Reading mutations in a nanobody against a Sphingomonadales host cell attachment protein

The target, a host cell attachment protein from Sphingomonadales or possibly one domain of it: MIIKSGALILVADGRKLMLLRNVGGATAPALAMLVEQEADNPRTHEQGSDRPGRTQSRFGERRSSYSDTDWQEQGEELFAHHAANVLENAAIDEPGSEIIVIADPRTLGELRNLYGKETTPRLKGEIAKDLTGYTSVALASAAIIEAVEAYEPA

The starting nanobody (VHH): QVQLAETGGGLVQPGGARTLSCAASESIDSIKLIGWYRQAPGKPRELVAEISPDGLTLYGDSLKGRFTISRDNAANTVNLQMNNLAPEDTALYYCNALGKEGKGGAAYWGQGTQVTVSS

Co-folded model of the target and the binder:
Amino acid sequence: MIIKSGALILVADGRKLMLLRNVGGATAPALAMLVEQEADNPRTHEQGSDRPGRTQSRFGERRSSYSDTDWQEQGEELFAHHAANVLENAAIDEPGSEIIVIADPRTLGELRNLYGKETTPRLKGEIAKDLTGYTSVALASAAIIEAVEAYEPA
Amino acid sequence: QVQLAETGGGLVQPGGARTLSCAASESIDSIKLIGWYRQAPGKPRELVAEISPDGLTLYGDSLKGRFTISRDNAANTVNLQMNNLAPEDTALYYCNALGKEGKGGAAYWGQGTQVTVSS
Repeated sequence: MIIKSGALILVADGRKLMLLRNVGGATAPALAMLVEQEADNPRTHEQGSDRPGRTQSRFGERRSSYSDTDWQEQGEELFAHHAANVLENAAIDEPGSEIIVIADPRTLGELRNLYGKETTPRLKGEIAKDLTGYTSVALASAAIIEAVEAYEPA
Repeated sequence: QVQLAETGGGLVQPGGARTLSCAASESIDSIKLIGWYRQAPGKPRELVAEISPDGLTLYGDSLKGRFTISRDNAANTVNLQMNNLAPEDTALYYCNALGKEGKGGAAYWGQGTQVTVSS
């Protein structure tokens, strides 16, 4: 499919997201990073500061009673809610932009129940790929552009 | 429609502490995700902290463990405890919520509360 100028692209998995915009043209896309976030909190989630209902771990105050696997699964569900919120806020800020979502199958399945009212009518493609693993914007952009241009909407 | 009202902003000295409170017009148990963002002059808006109805939390990378988000179901508020404040924490702090309304959720913002850390 074509990446129109100004299109918003969310790339996510259970722990990392990137939000990009095509600042180029449709025939020569150029992706600018708007948001890059990862579920990583070695200092920002210090559990020594207590309140009723306060955080007890990396992802929540109630994580201390769960196994490491349960921790990851619940954290990934929260991160999908966060990714949908990031996208909805971007959609509010950039009215009329087309939206493309690229995520691993599990995250994509969760996102489908979470898209906001500004996102839903502008969603033009959902691509079941995990493209969050790139270390540079240039490599990520090339992979994202290739995946979107090869995508055939149903 | 979810309405959000922030309180607790103001002037604070470096190293000080402050608690922000976000009151919601709906039960915070019905809101999928509620939390805090901040925006300093000339900078993009950034995540501070978010909390789900189950008490799962997510923190922004730049906070270095100084901030704690919590729910107060009796008061129907989401609170942000900020410790060891520095001039870099000077910003307009916004409450944000992703609601459970109908055909997908909607994002709602408060008007913001200013926190100013004197140099």

The site is mostly helical. One stretch of the target presents Q74, L78, H81, H82, N85, E88 and N89, and a nearby segment runs from L114 to K117. At the start, the binder's CDR2 meets the Q74 to N85 portion, CDR1 lies against the histidines, CDR3 reaches N85, E88 and K117, and framework residues contact H82 and N89. All structures and binding outcomes here come from prediction, and none from measurement.

Residues are numbered sequentially along each chain, not by an antibody scheme. Every mutation is in the binder, and each candidate is made from and compared with the template, the best design so far.

Problem. Is N96L, in CDR3, predicted to make this nanobody a better binder?

Solution. No, a worse one. The binder's N96 hydrogen-bonds to target N85, and with leucine there the complex cannot be modelled reliably. Leucine is similar in size but has no polar group, so the lost bond is a plausible cause. The starting design remains the template.

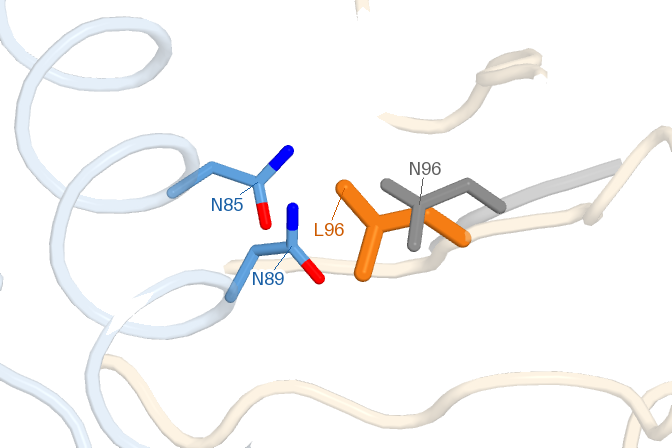
N96L beside target N85 and N89, with the old side chain in gray, the new one in orange and target residues in blue. In every panel, a dashed line is a polar contact in that particular model; the text follows the consensus of the predictions, so the two can differ.

Problem. What happens to predicted binding when the binder carries N96T?

Solution. It deteriorates, and again no dependable binding mode emerges. Threonine can form hydrogen bonds, but it is shorter than asparagine and branches close to the backbone, so it may not reach target N85. Polarity alone seems insufficient.

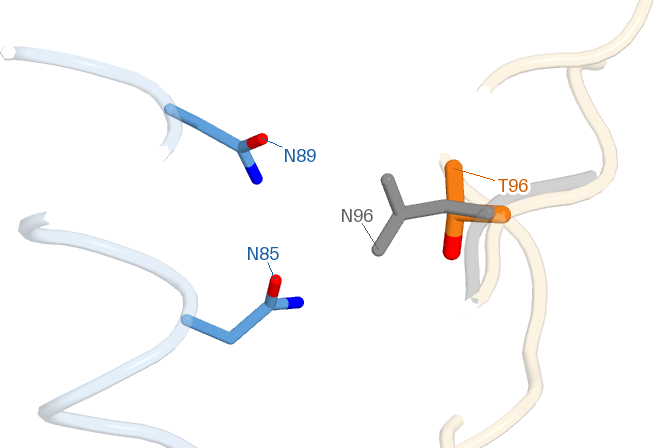
N96T laid onto the earlier design's pose, with target N85 and N89.

Problem. Does L56S, in CDR2, give better computed affinity than the template has?

Solution. No, poorer affinity. The binder's L56 rests against target Q74 and L78, whereas the serine candidate has no trustworthy placement. A small hydroxyl side chain probably leaves that partly hydrophobic surface uncovered. Leucine stays.

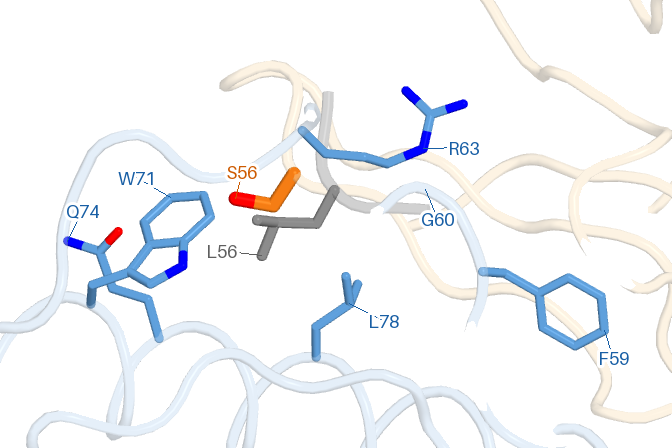
L56S with nearby target residues, including W71, Q74 and L78.

Problem. Is the candidate with D54R in CDR2 and L98F in CDR3 predicted to bind more strongly?

Solution. Yes, it appears to bind far more strongly, and it becomes the template. The binder's L98 only grazed target H81 and N85, while F98 lies against both and against A84. Position 54 trades a faint contact with target R62 for one with Q74. The binder repositions, its L33 reaching target L78 as its G105 and A106 let go of target K117. The broad ring covering more helix is an attractive explanation, but neither mutation is tested alone here, so the credit belongs to the pair.

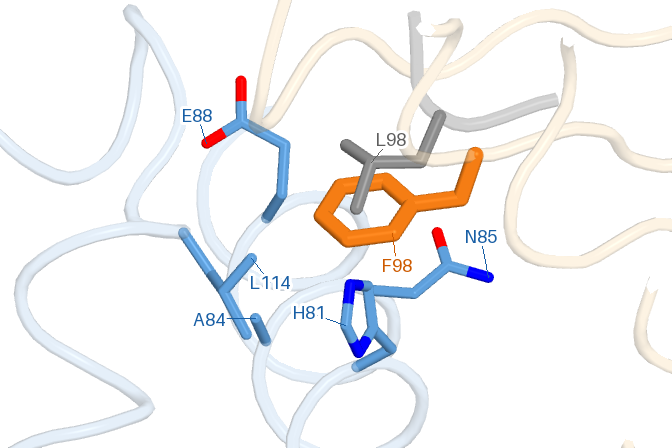
L98F with target H81, A84, N85, E88 and L114.

Problem. If you tried L33I in CDR1 together with F98L, what outcome for binding would you anticipate?

Solution. A steep predicted decline. The binder settles differently. Its residue 33 keeps target L78 and H81 but exchanges H82 for E77, and residue 98 leaves H81, A84 and N85 for L114. Binder K32 loses target H81, and binder E50 loses its hydrogen bond to H82. New bonds from binder Y37 to target N85 and from the binder's R45 backbone to N89 evidently do not compensate. Either mutation could be responsible, and neither is kept.

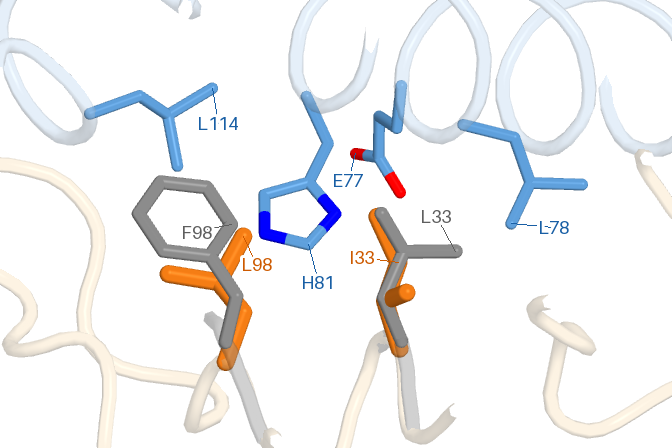
L33I and F98L, with the old binder laid onto the new pose, near target E77, L78, H81 and L114.

Problem. Say whether N96E is expected to hurt or help binding.

Solution. It hurts badly. The template's hydrogen bond to target N85 gives way to a complex too uncertain to interpret. Glutamate is longer than asparagine, charged and unable to donate a hydrogen bond, and any of these differences could spoil the pairing with N85.

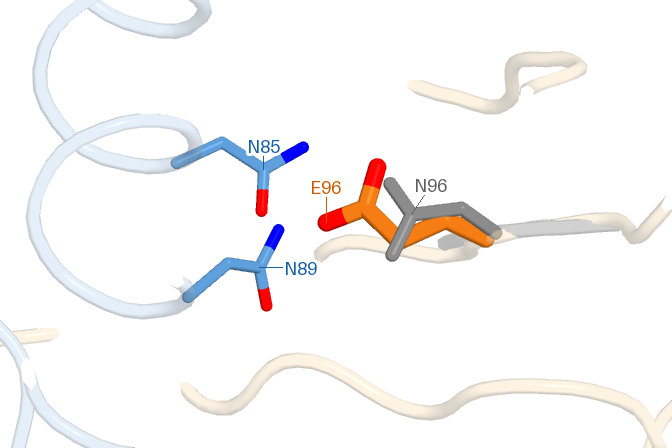
N96E laid onto the earlier design's pose, with target N85 and N89.

Problem. Does L33F make the nanobody a better binder in the prediction?

Solution. No, a far worse one. Like isoleucine, phenylalanine contacts target E77, L78 and H81 but misses H82. The binder moves, separating its K32 from target H81 and its E50 from H82, while its Y37 bonds to target N85. Since this mutation stands alone, it suggests that position 33 needs leucine's particular shape as well as hydrophobicity.

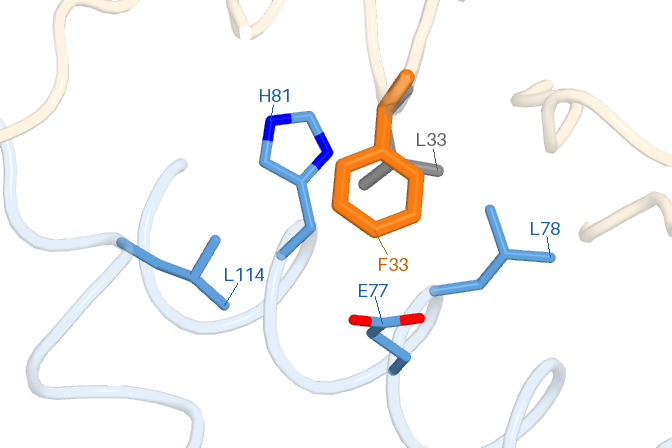
L33F, with the old binder laid onto the new pose, near target E77, L78, H81 and L114.

Problem. What happens to modelled binding when the binder carries L33Y?

Solution. It deteriorates sharply. Tyrosine retains target L78 and H81, but H82 is lost again. Binder E50 switches its hydrogen bond from target H82 to H81, binder K32 loses H81, and binder Y37 again finds N85. The added hydroxyl rescues nothing, which reinforces the inference that the arrangement around H82 matters.

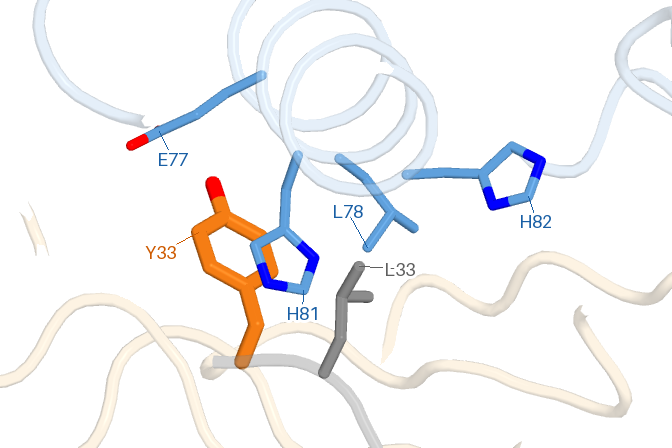
L33Y with target E77, L78, H81 and H82.

Problem. Does L58W, in CDR2, give better predicted affinity than the template has?

Solution. No, much poorer affinity. In the template, binder L58 nestles against target A39, F79 and H82. With tryptophan, no credible docking is found. The double ring may be too large for a spot bounded by both loop and helix.

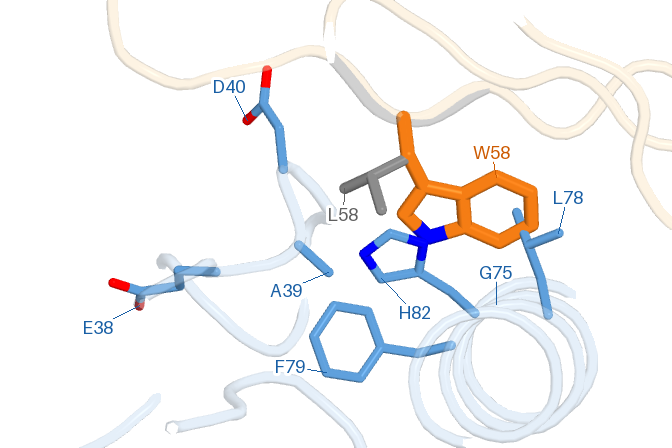
L58W laid onto the earlier design's pose, with target residues including A39, F79 and H82.

Problem. Is the candidate with L58A and F98R predicted to bind more strongly?

Solution. No, it appears to bind far more weakly, and its position on the target is unresolved. Alanine would remove most of the side chain meeting target A39, F79 and H82, while arginine would put a flexible, charged group where a ring covers H81, A84 and N85. Both are plausible liabilities that this pair cannot separate.

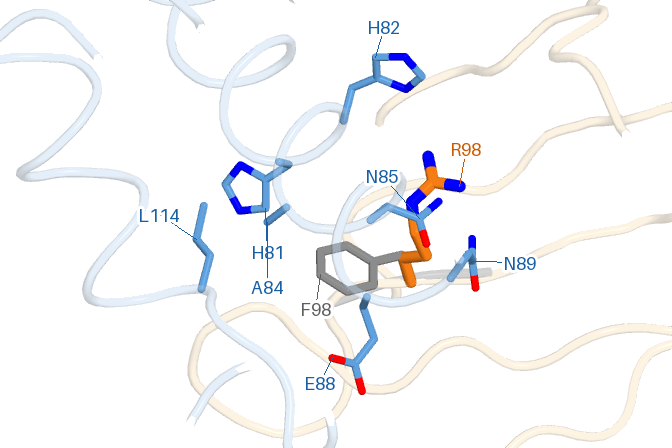
F98R laid onto the earlier design's pose, with target residues including H81, A84, N85 and E88.

Problem. If you tried F98I alone, what would you anticipate for binding?

Solution. A large predicted decline, with no reliable model of the complex. Isoleucine is hydrophobic, but it probably cannot spread across target H81, A84 and N85 as a flat ring does. This isolates position 98 as important to the template, although it does not settle how much D54R contributed earlier.

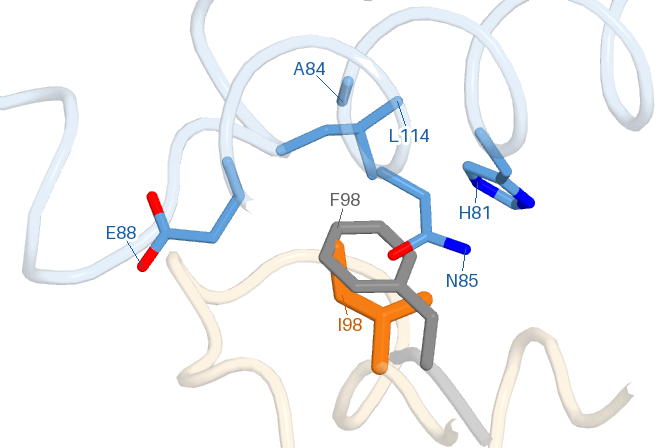
F98I with target H81, A84, N85, E88 and L114.

Problem. Say whether N96Y with G104N, both in CDR3, is expected to hurt or help binding.

Solution. It hurts greatly. Binder Y96 still hydrogen-bonds to target N85 and also leans on it, while position 104 merely skims the region around target L114 before and after. The binder is displaced, and its Y37 bonds to N85 too. These contacts do not explain the loss or assign it to one mutation, but they show that a bond to N85 is no guarantee.

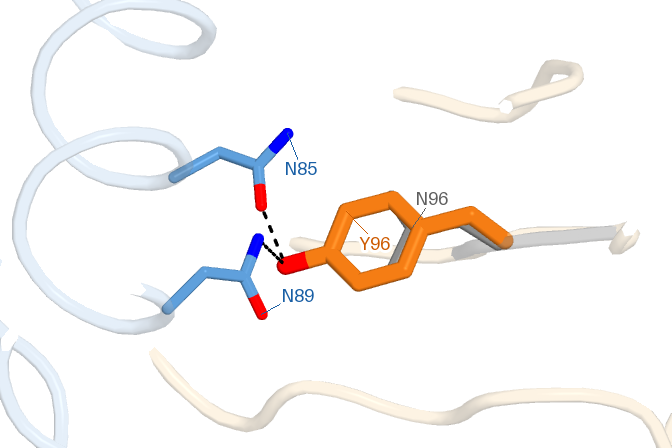
N96Y, with the old binder laid onto the new pose, near target N85 and N89.

Problem. Are L33P and L56F together predicted to make a better binder?

Solution. No, a far worse one. Binder F56 extends leucine's contacts with target W71 and Q74 to G75 and L78, but P33 gives up H82. The binder reorients, and although its Y37 bonds to target H82 and N85, its E50 loses the bond to H82, its L58 leaves H82, and its W109 no longer lies against N89. This resembles the other position 33 candidates, though L56F may share the blame.

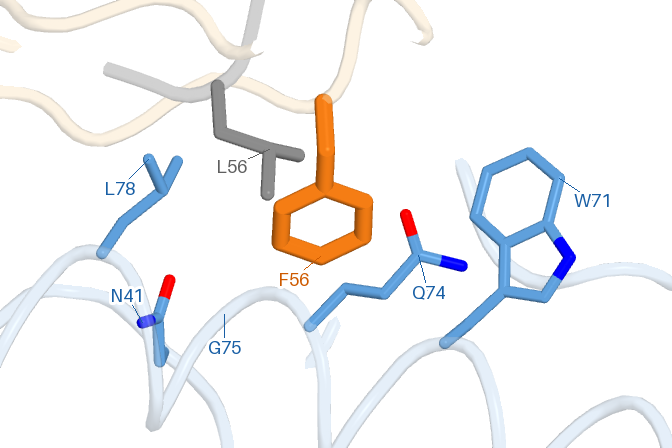
L56F with target residues including W71, Q74, G75 and L78.

Problem. What happens to computed binding when the binder carries L58Y?

Solution. It deteriorates. Tyrosine keeps target A39 and H82 but loses F79, and as the binder adjusts, its L56 parts from target W71. The penalty is milder than with tryptophan, consistent with a space that suits leucine and tolerates larger rings progressively less.

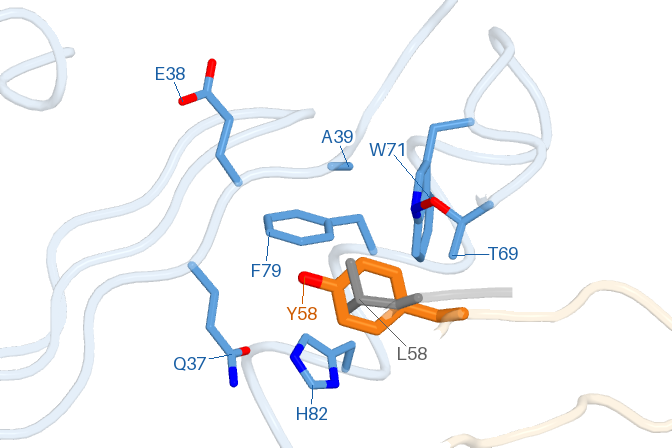
L58Y with target residues including A39, W71, F79 and H82.

Problem. Does A107Y, in CDR3, give better predicted affinity than the template has?

Solution. No, much poorer affinity. Alanine only brushes target N85, E88 and N89, whereas tyrosine contacts H81, A84, N85, E88 and G116 and hydrogen-bonds to the L114 backbone. However, the binder shifts, its F98 loses target A84 and N85, and its L33 loses H82. The new ring seems to compete for surface that F98 already covers.

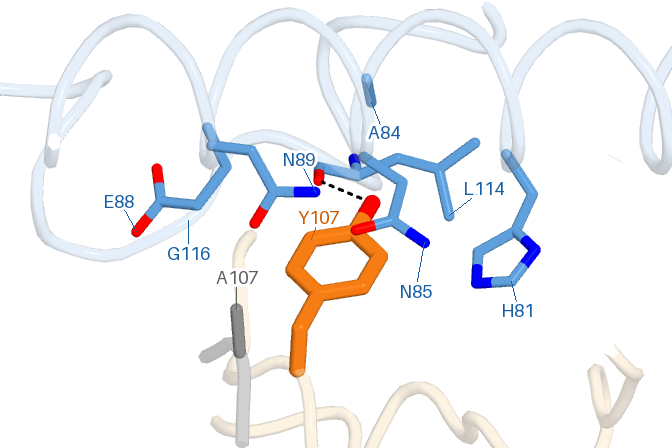
A107Y with target residues including H81, A84, N85, E88 and L114.

Problem. Is the S52D candidate, altered in CDR2, predicted to bind more strongly?

Solution. Yes, it appears to bind more strongly, and it becomes the template. Serine hardly reaches target L78, while aspartate sits against it. Nearby, binder R54 gains a salt bridge to target E77 and a hydrogen bond to the Q74 backbone. A carboxylate is an unlikely partner for leucine, so the benefit may be indirect, with D52 helping to orient the arginine.

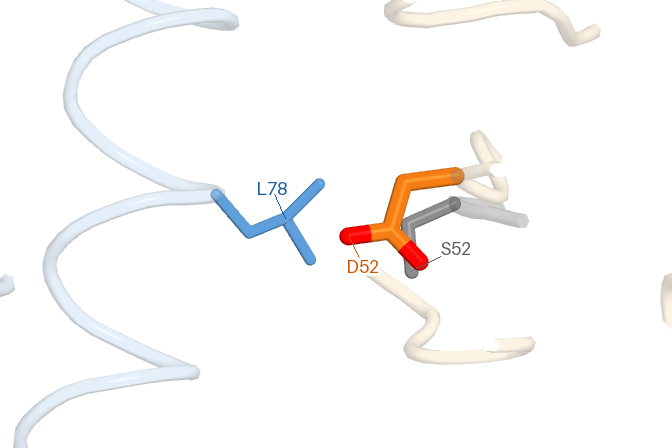
S52D beside target L78.

Problem. If you tried G104S, what outcome for binding would you anticipate?

Solution. Essentially no predicted change. Glycine and serine both make only glancing contact with target N113, L114 and Y115. The hydroxyl apparently finds nothing useful to do at this edge of the site, and the template keeps glycine.

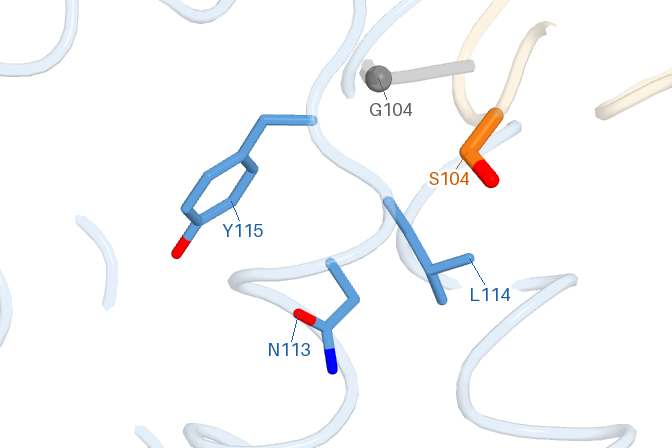
G104S with target N113, L114 and Y115.

Problem. Say whether G105N, in CDR3, is expected to hurt or help binding.

Solution. It helps, and the mutation is kept. Glycine makes backbone hydrogen bonds with target L114 and Y115. Asparagine lies against L114 and bonds to its backbone, while its own main chain pairs with that of target K117. Binder E101 gains a salt bridge to K117, and binder E50 recovers the bond to target N85 that it had at the start. The amide plausibly secures CDR3 against this segment.

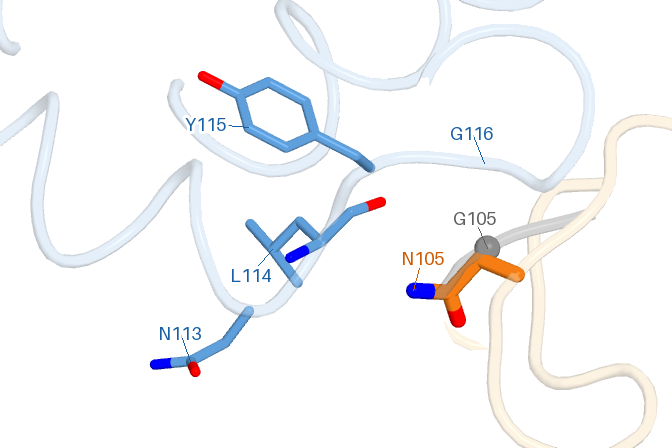
G105N with target N113, L114, Y115 and G116.

The best design overall carries S52D, D54R, L98F and G105N. It is predicted to bind far better than the starting nanobody, with a confidently modelled interface.

Its sequence: QVQLAETGGGLVQPGGARTLSCAASESIDSIKLIGWYRQAPGKPRELVAEIDPRGLTLYGDSLKGRFTISRDNAANTVNLQMNNLAPEDTALYYCNAFGKEGKGNAAYWGQGTQVTVSS

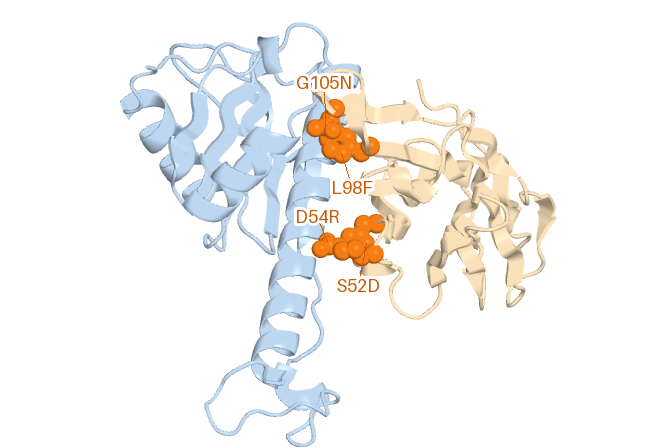
The whole final complex, with the target in pale blue, the binder in pale orange and side chains that differ from the start as orange spheres.

For this target, the predictions favor a binder closely fitted to the helix from Q74 to N89. At the center, they favor leucine at binder position 33 against target H81 and H82, leucine at 58 against A39, F79 and H82, and phenylalanine at 98 across A84 and N85. Hydrophobic leucine at 56 covers target W71 and Q74. The polar contacts they retain include binder E50 to target H82 and N85, the compact neutral amide of binder N96 to N85, and binder W109 to N89.

Around the edges, they favor complementary charges and backbone bonds: binder R54, with D52 beside it, facing target E77, and binder N105 and E101 engaging target L114 and K117. Binder K64 also forms a salt bridge with target D40, though it is never varied. Position 104 accepts glycine or serine about equally.

The predictions disfavor replacing the binder's L33 or N96, shrinking 56 to serine, putting large rings at 58 or 107, and giving up the ring at 98. Above all, they disfavor new contacts that come at the expense of the fit around target H81, H82 and N85.